# Substitutions in an 85-residue minibinder against lipoprotein LppJ

A tryptophan in a loop near the C-terminal end of the target gives this site its most distinctive feature: a broad, flat, mostly nonpolar surface in a neighborhood rich in charge. The target is lipoprotein LppJ from *Mycobacterium asiaticum*, and the binder is a minibinder of 85 residues. Everything reported here, structures and binding outcomes alike, is computed and has not been measured in an experiment.

Target sequence: MGAIFVSVDRLHATPADALSRADNVSDEQSRAQAVGAAGRVVDVAGLRPTTAGYLLMSCGGHEDPPYQGAIHLTFALPTEQRADTYFQTVAAALRSDGWIEGLPPGGHAYGSTLSKDGVTVILYRHDDNPGLGVLRLYGECRNTNDHRNDATGWVDVTSQVGLGR

Starting binder sequence: QRYEGYPGLEMLPDYIVEIIVDEVEKVIDDLTEKKFEEAVGEVREKLKESNSHYFKDNNPFVEEVLREAVRDAIEYIEEKRREAQ

Backbone model:
């Protein structure tokens, strides 16, 4: 009963959540939050990104608003350092930058989940290429602009996260 | 939240995850690299039929996200089977 009431309908920015989160952000602000946060993580942790993609992703289960910015980023692991130690170093750098660590992702080597200012980052070793790490990021679920009929796909933002500051 | 701890699933809408899990269920008992690639292909085709904006264009990020989702679905199903004993 209560679980059904809480599930899908609340993810569509209905009831109290829609009203309490009425501080809508634009598509540009969603992207700026996600790309900016990814760039900050790259800088703070000293990552060497190889690819980065951006998607304006539905927070709910049906591609309806609200939306959040999402990043999928790969980065090169150093060849002289054990991967487990490297991931611990990355997580420590983020914690020093004010990120709060949560439960690690299951099923992935050396995974960490960290959050700061409504942004969530998940890091782990790439499942198919042991020389790479993966960073997945999602921003705040605050973009209520309706894109059911004009959604975009992934956009290459590699140059925007790997720039030297 | 339903797929907490499985990042390749947790960023996808539930109906997409259900498609992925359903296809993985078909191959998981005798999983090979060939069957993994077949599952990825079947999911890709079904998602194109669904007109999801996540998969409306063919690009390398879509493929990477899809493969990660299939791998997480494998782990998810294996964990659920261990729990069910």

The tryptophan is target Trp154. Near it lie target His72 and strand residues such as Ala52 and Gly53. Elsewhere in the site, target Glu63, Asp127 and Asp128 supply negative charge, Arg136 supplies positive charge, and Ile122, Tyr124 and Tyr138 offer nonpolar or aromatic surface.

The starting binder meets this site with two loop regions and its third helix. Binder Phe61 and Val65 lie against Trp154, Tyr15 and His53 engage Glu63, and Glu68 forms a salt bridge with Arg136. This design is the first parent.

## V62M

The V62M variant is level with the parent in the prediction, and the parent is retained. Binder Val62, on the third helix, only grazes target Trp154, and Met62 has no steady contact with the target at all. Small rearrangements appear elsewhere, including the loss of the hydrogen bond from the His53 backbone to Glu63. Since the original side chain contributes so little contact, a neutral result is unsurprising.

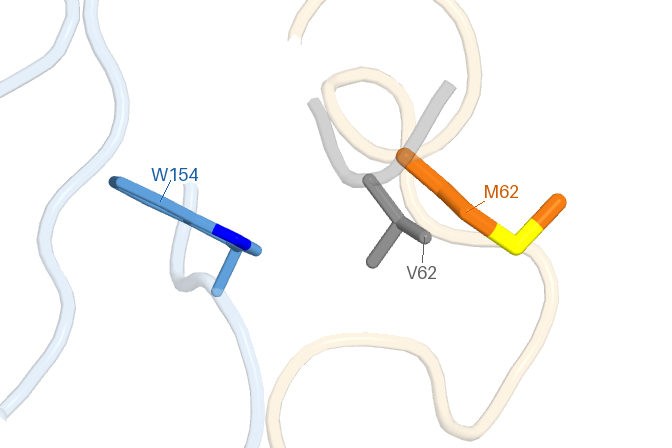
Close-up of V62M, with the old side chain in gray, the new one in orange and target residue Trp154 in blue. In every panel, a dashed line is a polar contact in that particular model; the text follows the consensus of the predictions, so the two can differ.

## H53L

Replacing loop residue His53 with leucine neither improves nor impairs predicted binding appreciably, so the parent stays in place. His53 hydrogen-bonds to target Glu63 and also touches Ala151. Leu53 gives up the polar contacts and rests against Asp150 and Ala151 instead. Nonpolar contact may offset the lost hydrogen bonds, while binder Asp14 and Tyr15 also gain contacts nearby.

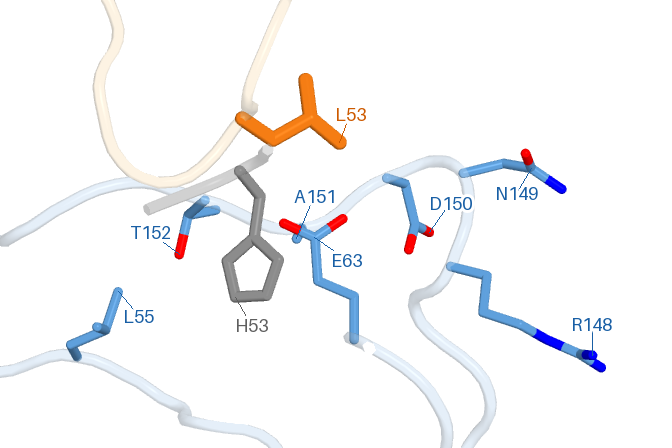
Close-up of H53L, showing target residues Glu63, Asp150 and Ala151 among those nearby.

## H53G

The H53G variant also scores about the same as the parent, which is not replaced. Glycine removes the side chain entirely: the contacts with target Glu63 disappear, and only slight contact remains with Ala151, Thr152 and Gly153. The result suggests that the histidine's interactions, though numerous, add little to predicted binding in this context.

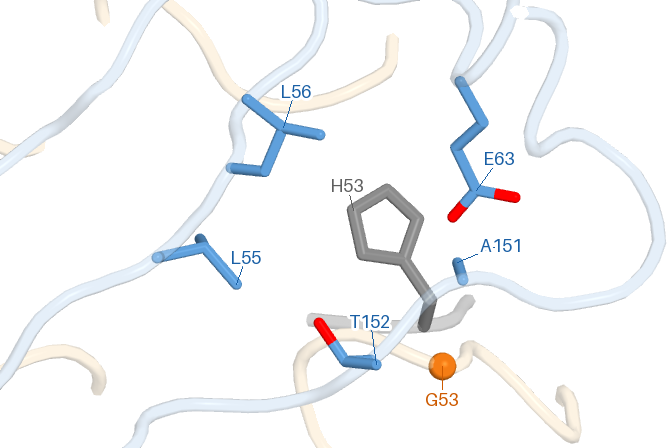
Close-up of H53G, showing target residues Glu63, Ala151 and Thr152 among those nearby.

## Y54W

Inferior by the score, the Y54W variant is not carried forward. Loop residue Tyr54 lies against target Leu55, Met57 and Glu63, and its side chain hydrogen-bonds to the backbone of Ser58. Trp54 keeps the contacts with Leu55 and Met57 but loses those with Glu63 and Ser58. Tryptophan is aromatic like tyrosine but bulkier, so a poorer fit is one plausible reason for the decline.

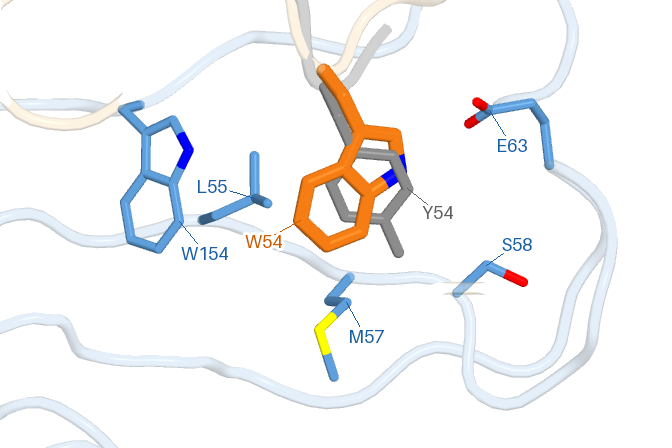
Close-up of Y54W, showing target residues Leu55, Met57, Ser58 and Glu63 among those nearby.

## M11F

The M11F substitution is predicted to improve binding by a large margin, and the variant becomes the new parent. Binder residue 11 sits in a loop against target Tyr138, and both methionine and phenylalanine make that contact. Phenylalanine places an aromatic ring beside the tyrosine, which may suit this surface better than a flexible methionine. Binder Glu4 also gains contact with target Leu103. These modest changes in contact do not fully account for the size of the gain.

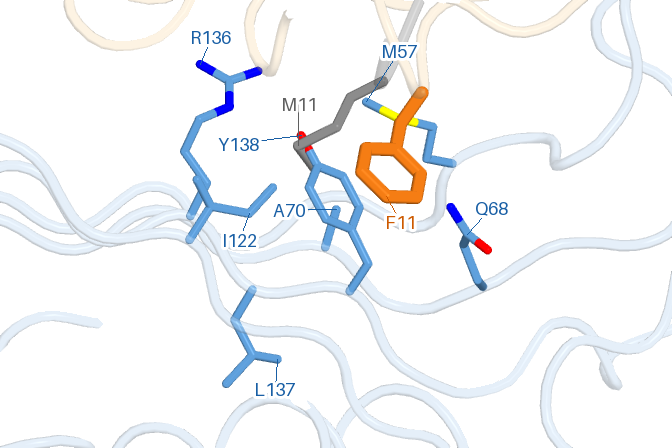
Close-up of M11F, showing target residues Ile122, Arg136 and Tyr138 among those nearby.

## P13G, S52H and R67N

This triple variant comes out far behind the parent, now the design carrying Phe11, and is set aside. In the parent, loop residue Pro13 lies against target Gly61, loop residue Ser52 hydrogen-bonds to Glu63, and Arg67 on the third helix forms a salt bridge with Asp128. The model does not settle on a reliable placement for the variant, so its new contacts cannot be read. Losing the positive charge of Arg67 beside Asp128 may contribute, but the three substitutions cannot be separated.

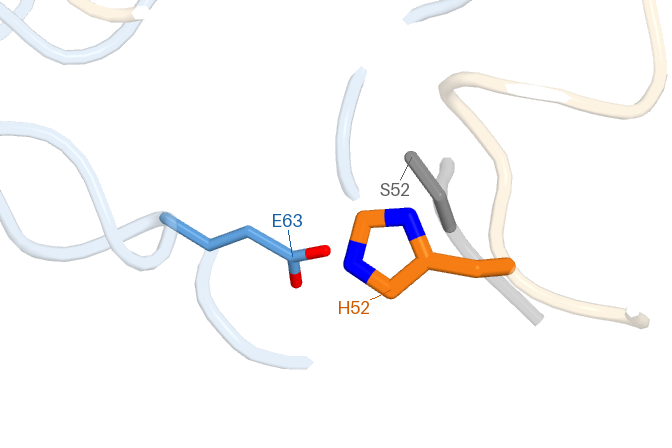
Close-up of S52H, showing target residue Glu63.

## S52N, V62W and R67L

Together, these three substitutions are predicted to impair binding, and the parent remains. Asn52 makes only slight contact with target Glu63, where Ser52 forms a hydrogen bond. Trp62 touches Trp154 as lightly as Val62 does. Leu67 has no charge with which to maintain the salt bridge to Asp128, a plausible contributor to the decline. No single substitution can be held responsible.

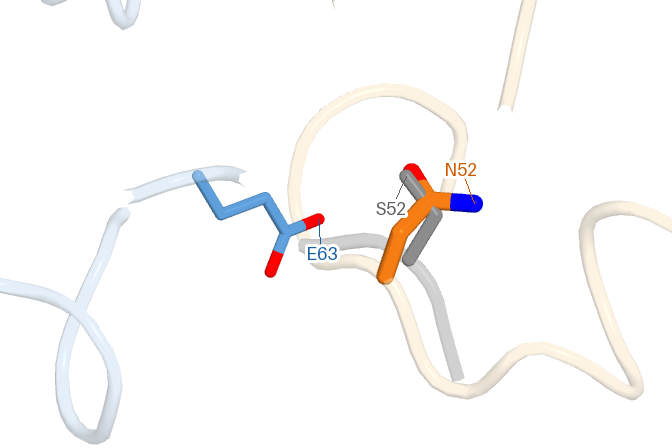
Close-up of S52N, showing target residue Glu63.

## E10D

The E10D variant is inferior by the score and is not adopted. Glu10, in the loop before the first helix, has only marginal contact with target Ile122, and Asp10 has no steady contact. Binder Tyr54 also loses its contact with Glu63. Aspartate keeps the charge on a shorter side chain, but such small changes in contact do not clearly explain the result.

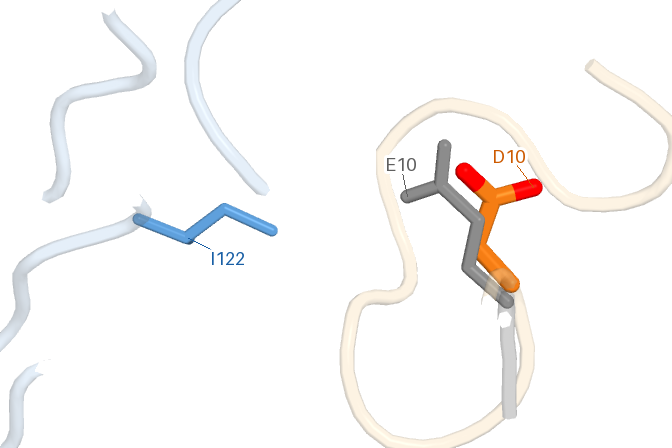
Close-up of E10D, showing target residue Ile122.

## G5Y, D14S and E68N

This combination falls far behind the parent in the prediction, and the parent is kept. Tyr5 preserves the backbone hydrogen bond to target Gly106 and adds contacts with Thr113, including a hydrogen bond. Ser14, like Asp14, makes only slight contact with Gly61. On the third helix, Asn68 retains a hydrogen bond to Tyr124 but loses the contacts that Glu68 makes with His72 and Arg136. Binder Pro7 also loses contact with Tyr124. The added contacts at position 5 do not rescue the variant, and the source of the loss remains unresolved.

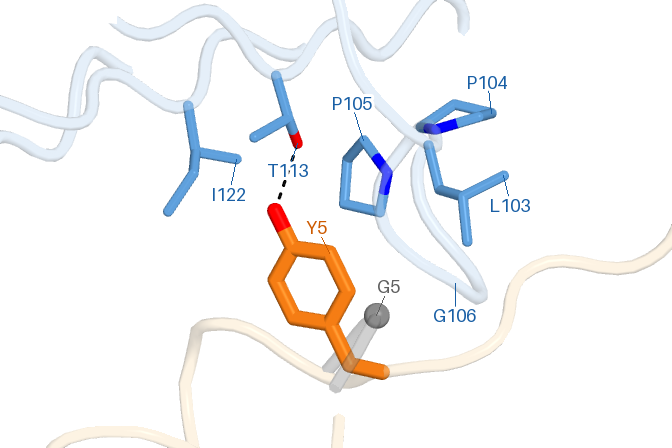
Close-up of G5Y, showing target residues Gly106 and Thr113 among those nearby.

## F61W, R71K and D72N

Predicted binding is weaker with this set of third-helix substitutions, so the parent is unchanged. Phe61 lies against target Thr51, Ala52, Gly53, Trp154 and Asp156. Trp61 keeps most of these contacts, loses Thr51 and gains His72. Lys71 preserves the positive charge and the salt bridge with Asp128, while Asn72 maintains the hydrogen bond to His108. The bulkier Trp61 may fit less comfortably, but the combined test cannot establish this.

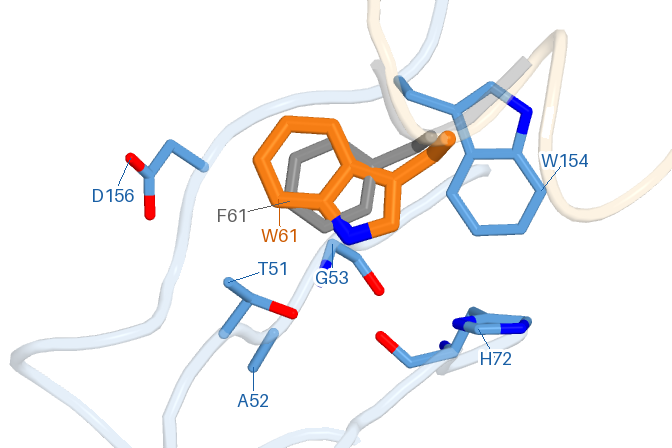
Close-up of F61W, showing target residues Thr51, Ala52, His72 and Trp154 among those nearby.

## E4S

With E4S, the prediction shows no meaningful difference, and the parent is retained. Loop residue Glu4 touches target Leu103, whereas the shorter Ser4 has no steady contact with the target. An acidic side chain has little obvious complementarity with leucine, which may be why its removal costs so little.

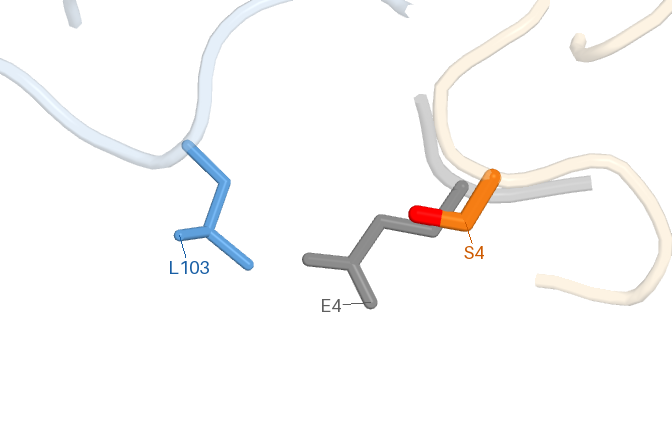
Close-up of E4S, showing target residue Leu103.

## V65K

The V65K substitution is predicted to impair binding severely, and the variant is rejected. Val65, on the third helix, lies against target His72 and Trp154. Lys65 still touches both, but brings a positive charge close to Arg136. Charge repulsion, in a spot otherwise served by a small nonpolar side chain, is a likely reason for the loss.

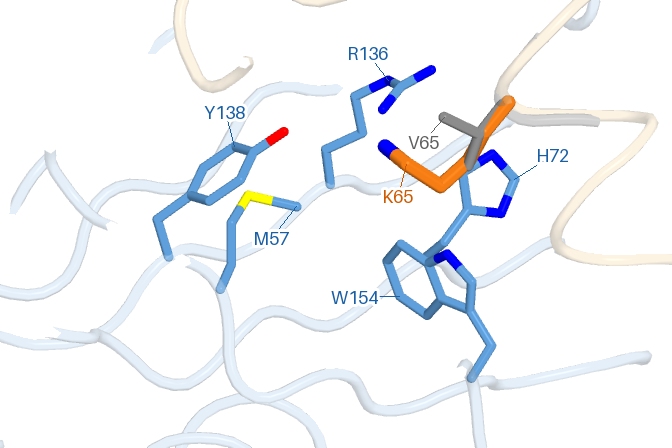
Close-up of V65K, showing target residues His72, Arg136 and Trp154 among those nearby.

## Y15F, E64R and D72R

Much inferior by the score, this triple variant leaves the parent in place. Phe15 still rests against target Glu63 but cannot form the hydrogen bond made by Tyr15. Arg64 exchanges a hydrogen bond with His126 for one with Thr51. Arg72 keeps its contact with His108 and gains a salt bridge with Asp127. Several contacts elsewhere disappear, including those of Glu4 with Leu103 and Pro7 with Tyr124. The new salt bridge does not compensate for the other changes, whose separate effects are unknown.

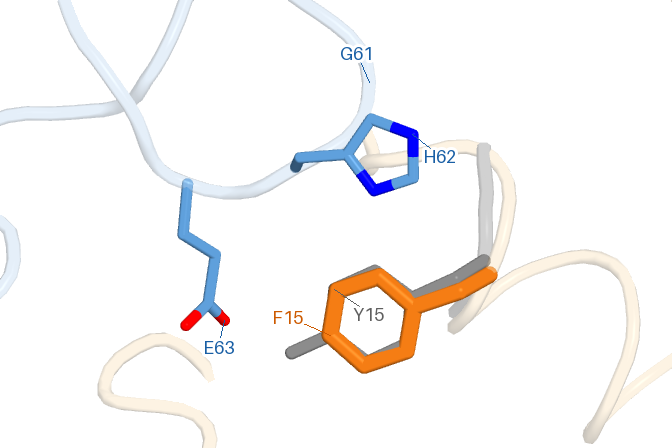
Close-up of Y15F, showing target residues Gly61, His62 and Glu63.

## P13L

The P13L variant comes out far behind in the prediction, and the parent is kept. Pro13 lies against target Gly61 in the loop leading into the first helix. With leucine there, the model gives no trustworthy placement, so the new contacts cannot be described. Proline is more rigid than leucine, and losing that restraint may disturb the loop.

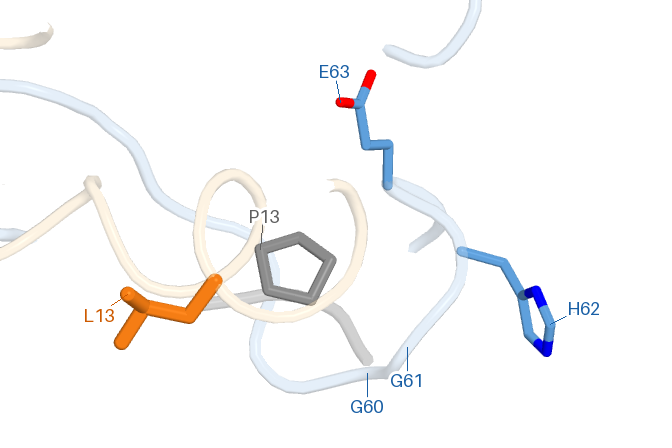
Close-up of P13L, with the variant laid onto the earlier design's pose and target residues Gly61, His62 and Glu63 among those shown.

## G8R, Y54F and E68T

This triple variant is superior to the parent by the score and replaces it. Gly8 hardly meets the target, whereas Arg8 rests against target Pro105 and Tyr124 and forms a salt bridge with Asp127, despite also lying near the like-charged Arg136. Phe54 loses the hydrogen bond to the Ser58 backbone but keeps Leu55 and Met57 and gains Trp154. Thr68 gives up the salt bridge with Arg136 while still touching it and His72.

The binder also shifts on the target, bringing Phe11 against Thr120 and Pro13 against Met57. The opposite charges of Arg8 and Asp127 offer one plausible source of improvement, but the gain belongs to the combination.

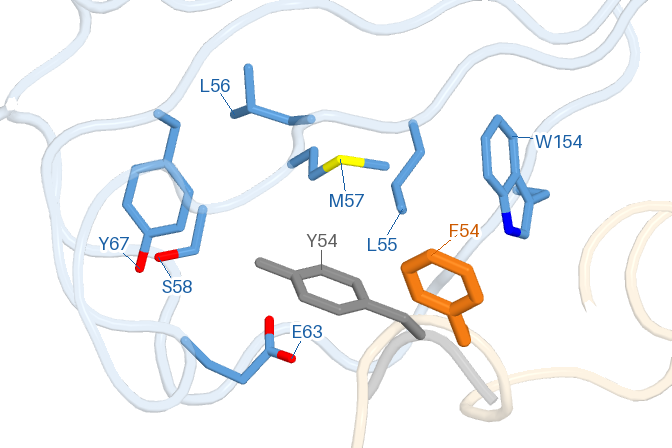
Close-up of Y54F, showing target residues Leu55, Met57, Ser58 and Trp154 among those nearby.

## The final design

The final design carries G8R, M11F, Y54F and E68T, and its predicted binding is far better than that of the starting binder. The model places its interface with confidence. Asp72 now forms a salt bridge with target Arg136, the residue that Glu68 engages in the starting design.

Final binder sequence: QRYEGYPRLEFLPDYIVEIIVDEVEKVIDDLTEKKFEEAVGEVREKLKESNSHFFKDNNPFVEEVLRTAVRDAIEYIEEKRREAQ

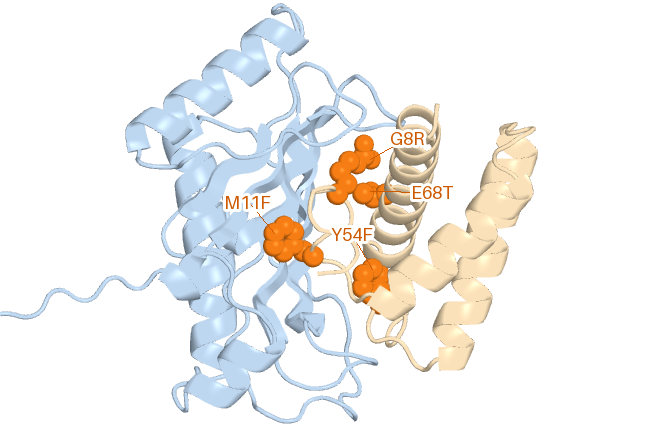
The whole final complex, with the target in pale blue, the binder in pale orange and the side chains that differ from the start shown as orange spheres.

## What this target wants from a binder

The predictions favor nonpolar side chains around target Trp154. Binder position 65 needs a small nonpolar residue such as valine; lysine there is strongly disfavored. Phenylalanine serves well at position 61, although tryptophan is tested only in company. At position 54, tryptophan alone is worse than tyrosine, while phenylalanine appears in a successful combination.

Position 11 gives the clearest positive lesson: phenylalanine is strongly preferred to methionine near target Tyr138. Position 13 is best left as proline, since leucine alone is very costly and glycine appears in a poor combination.

Charge should be matched to its surroundings. Arginine at positions 8 and 71 suits the acidic Asp127 and Asp128, though the benefit of Arg8 is not isolated. Near Arg136, added positive charge is a risk, as Lys65 suggests, but a salt bridge from position 68 is not indispensable. Tyrosine at position 15 can hydrogen-bond to Glu63, and keeping it is the cautious choice.

Positions 4, 53 and 62 tolerate the single changes tested, so they are less promising places to seek large gains. Contact counts alone are a poor guide: new contacts accompany some of the weakest predictions, and the largest single-substitution gain comes with little visible change.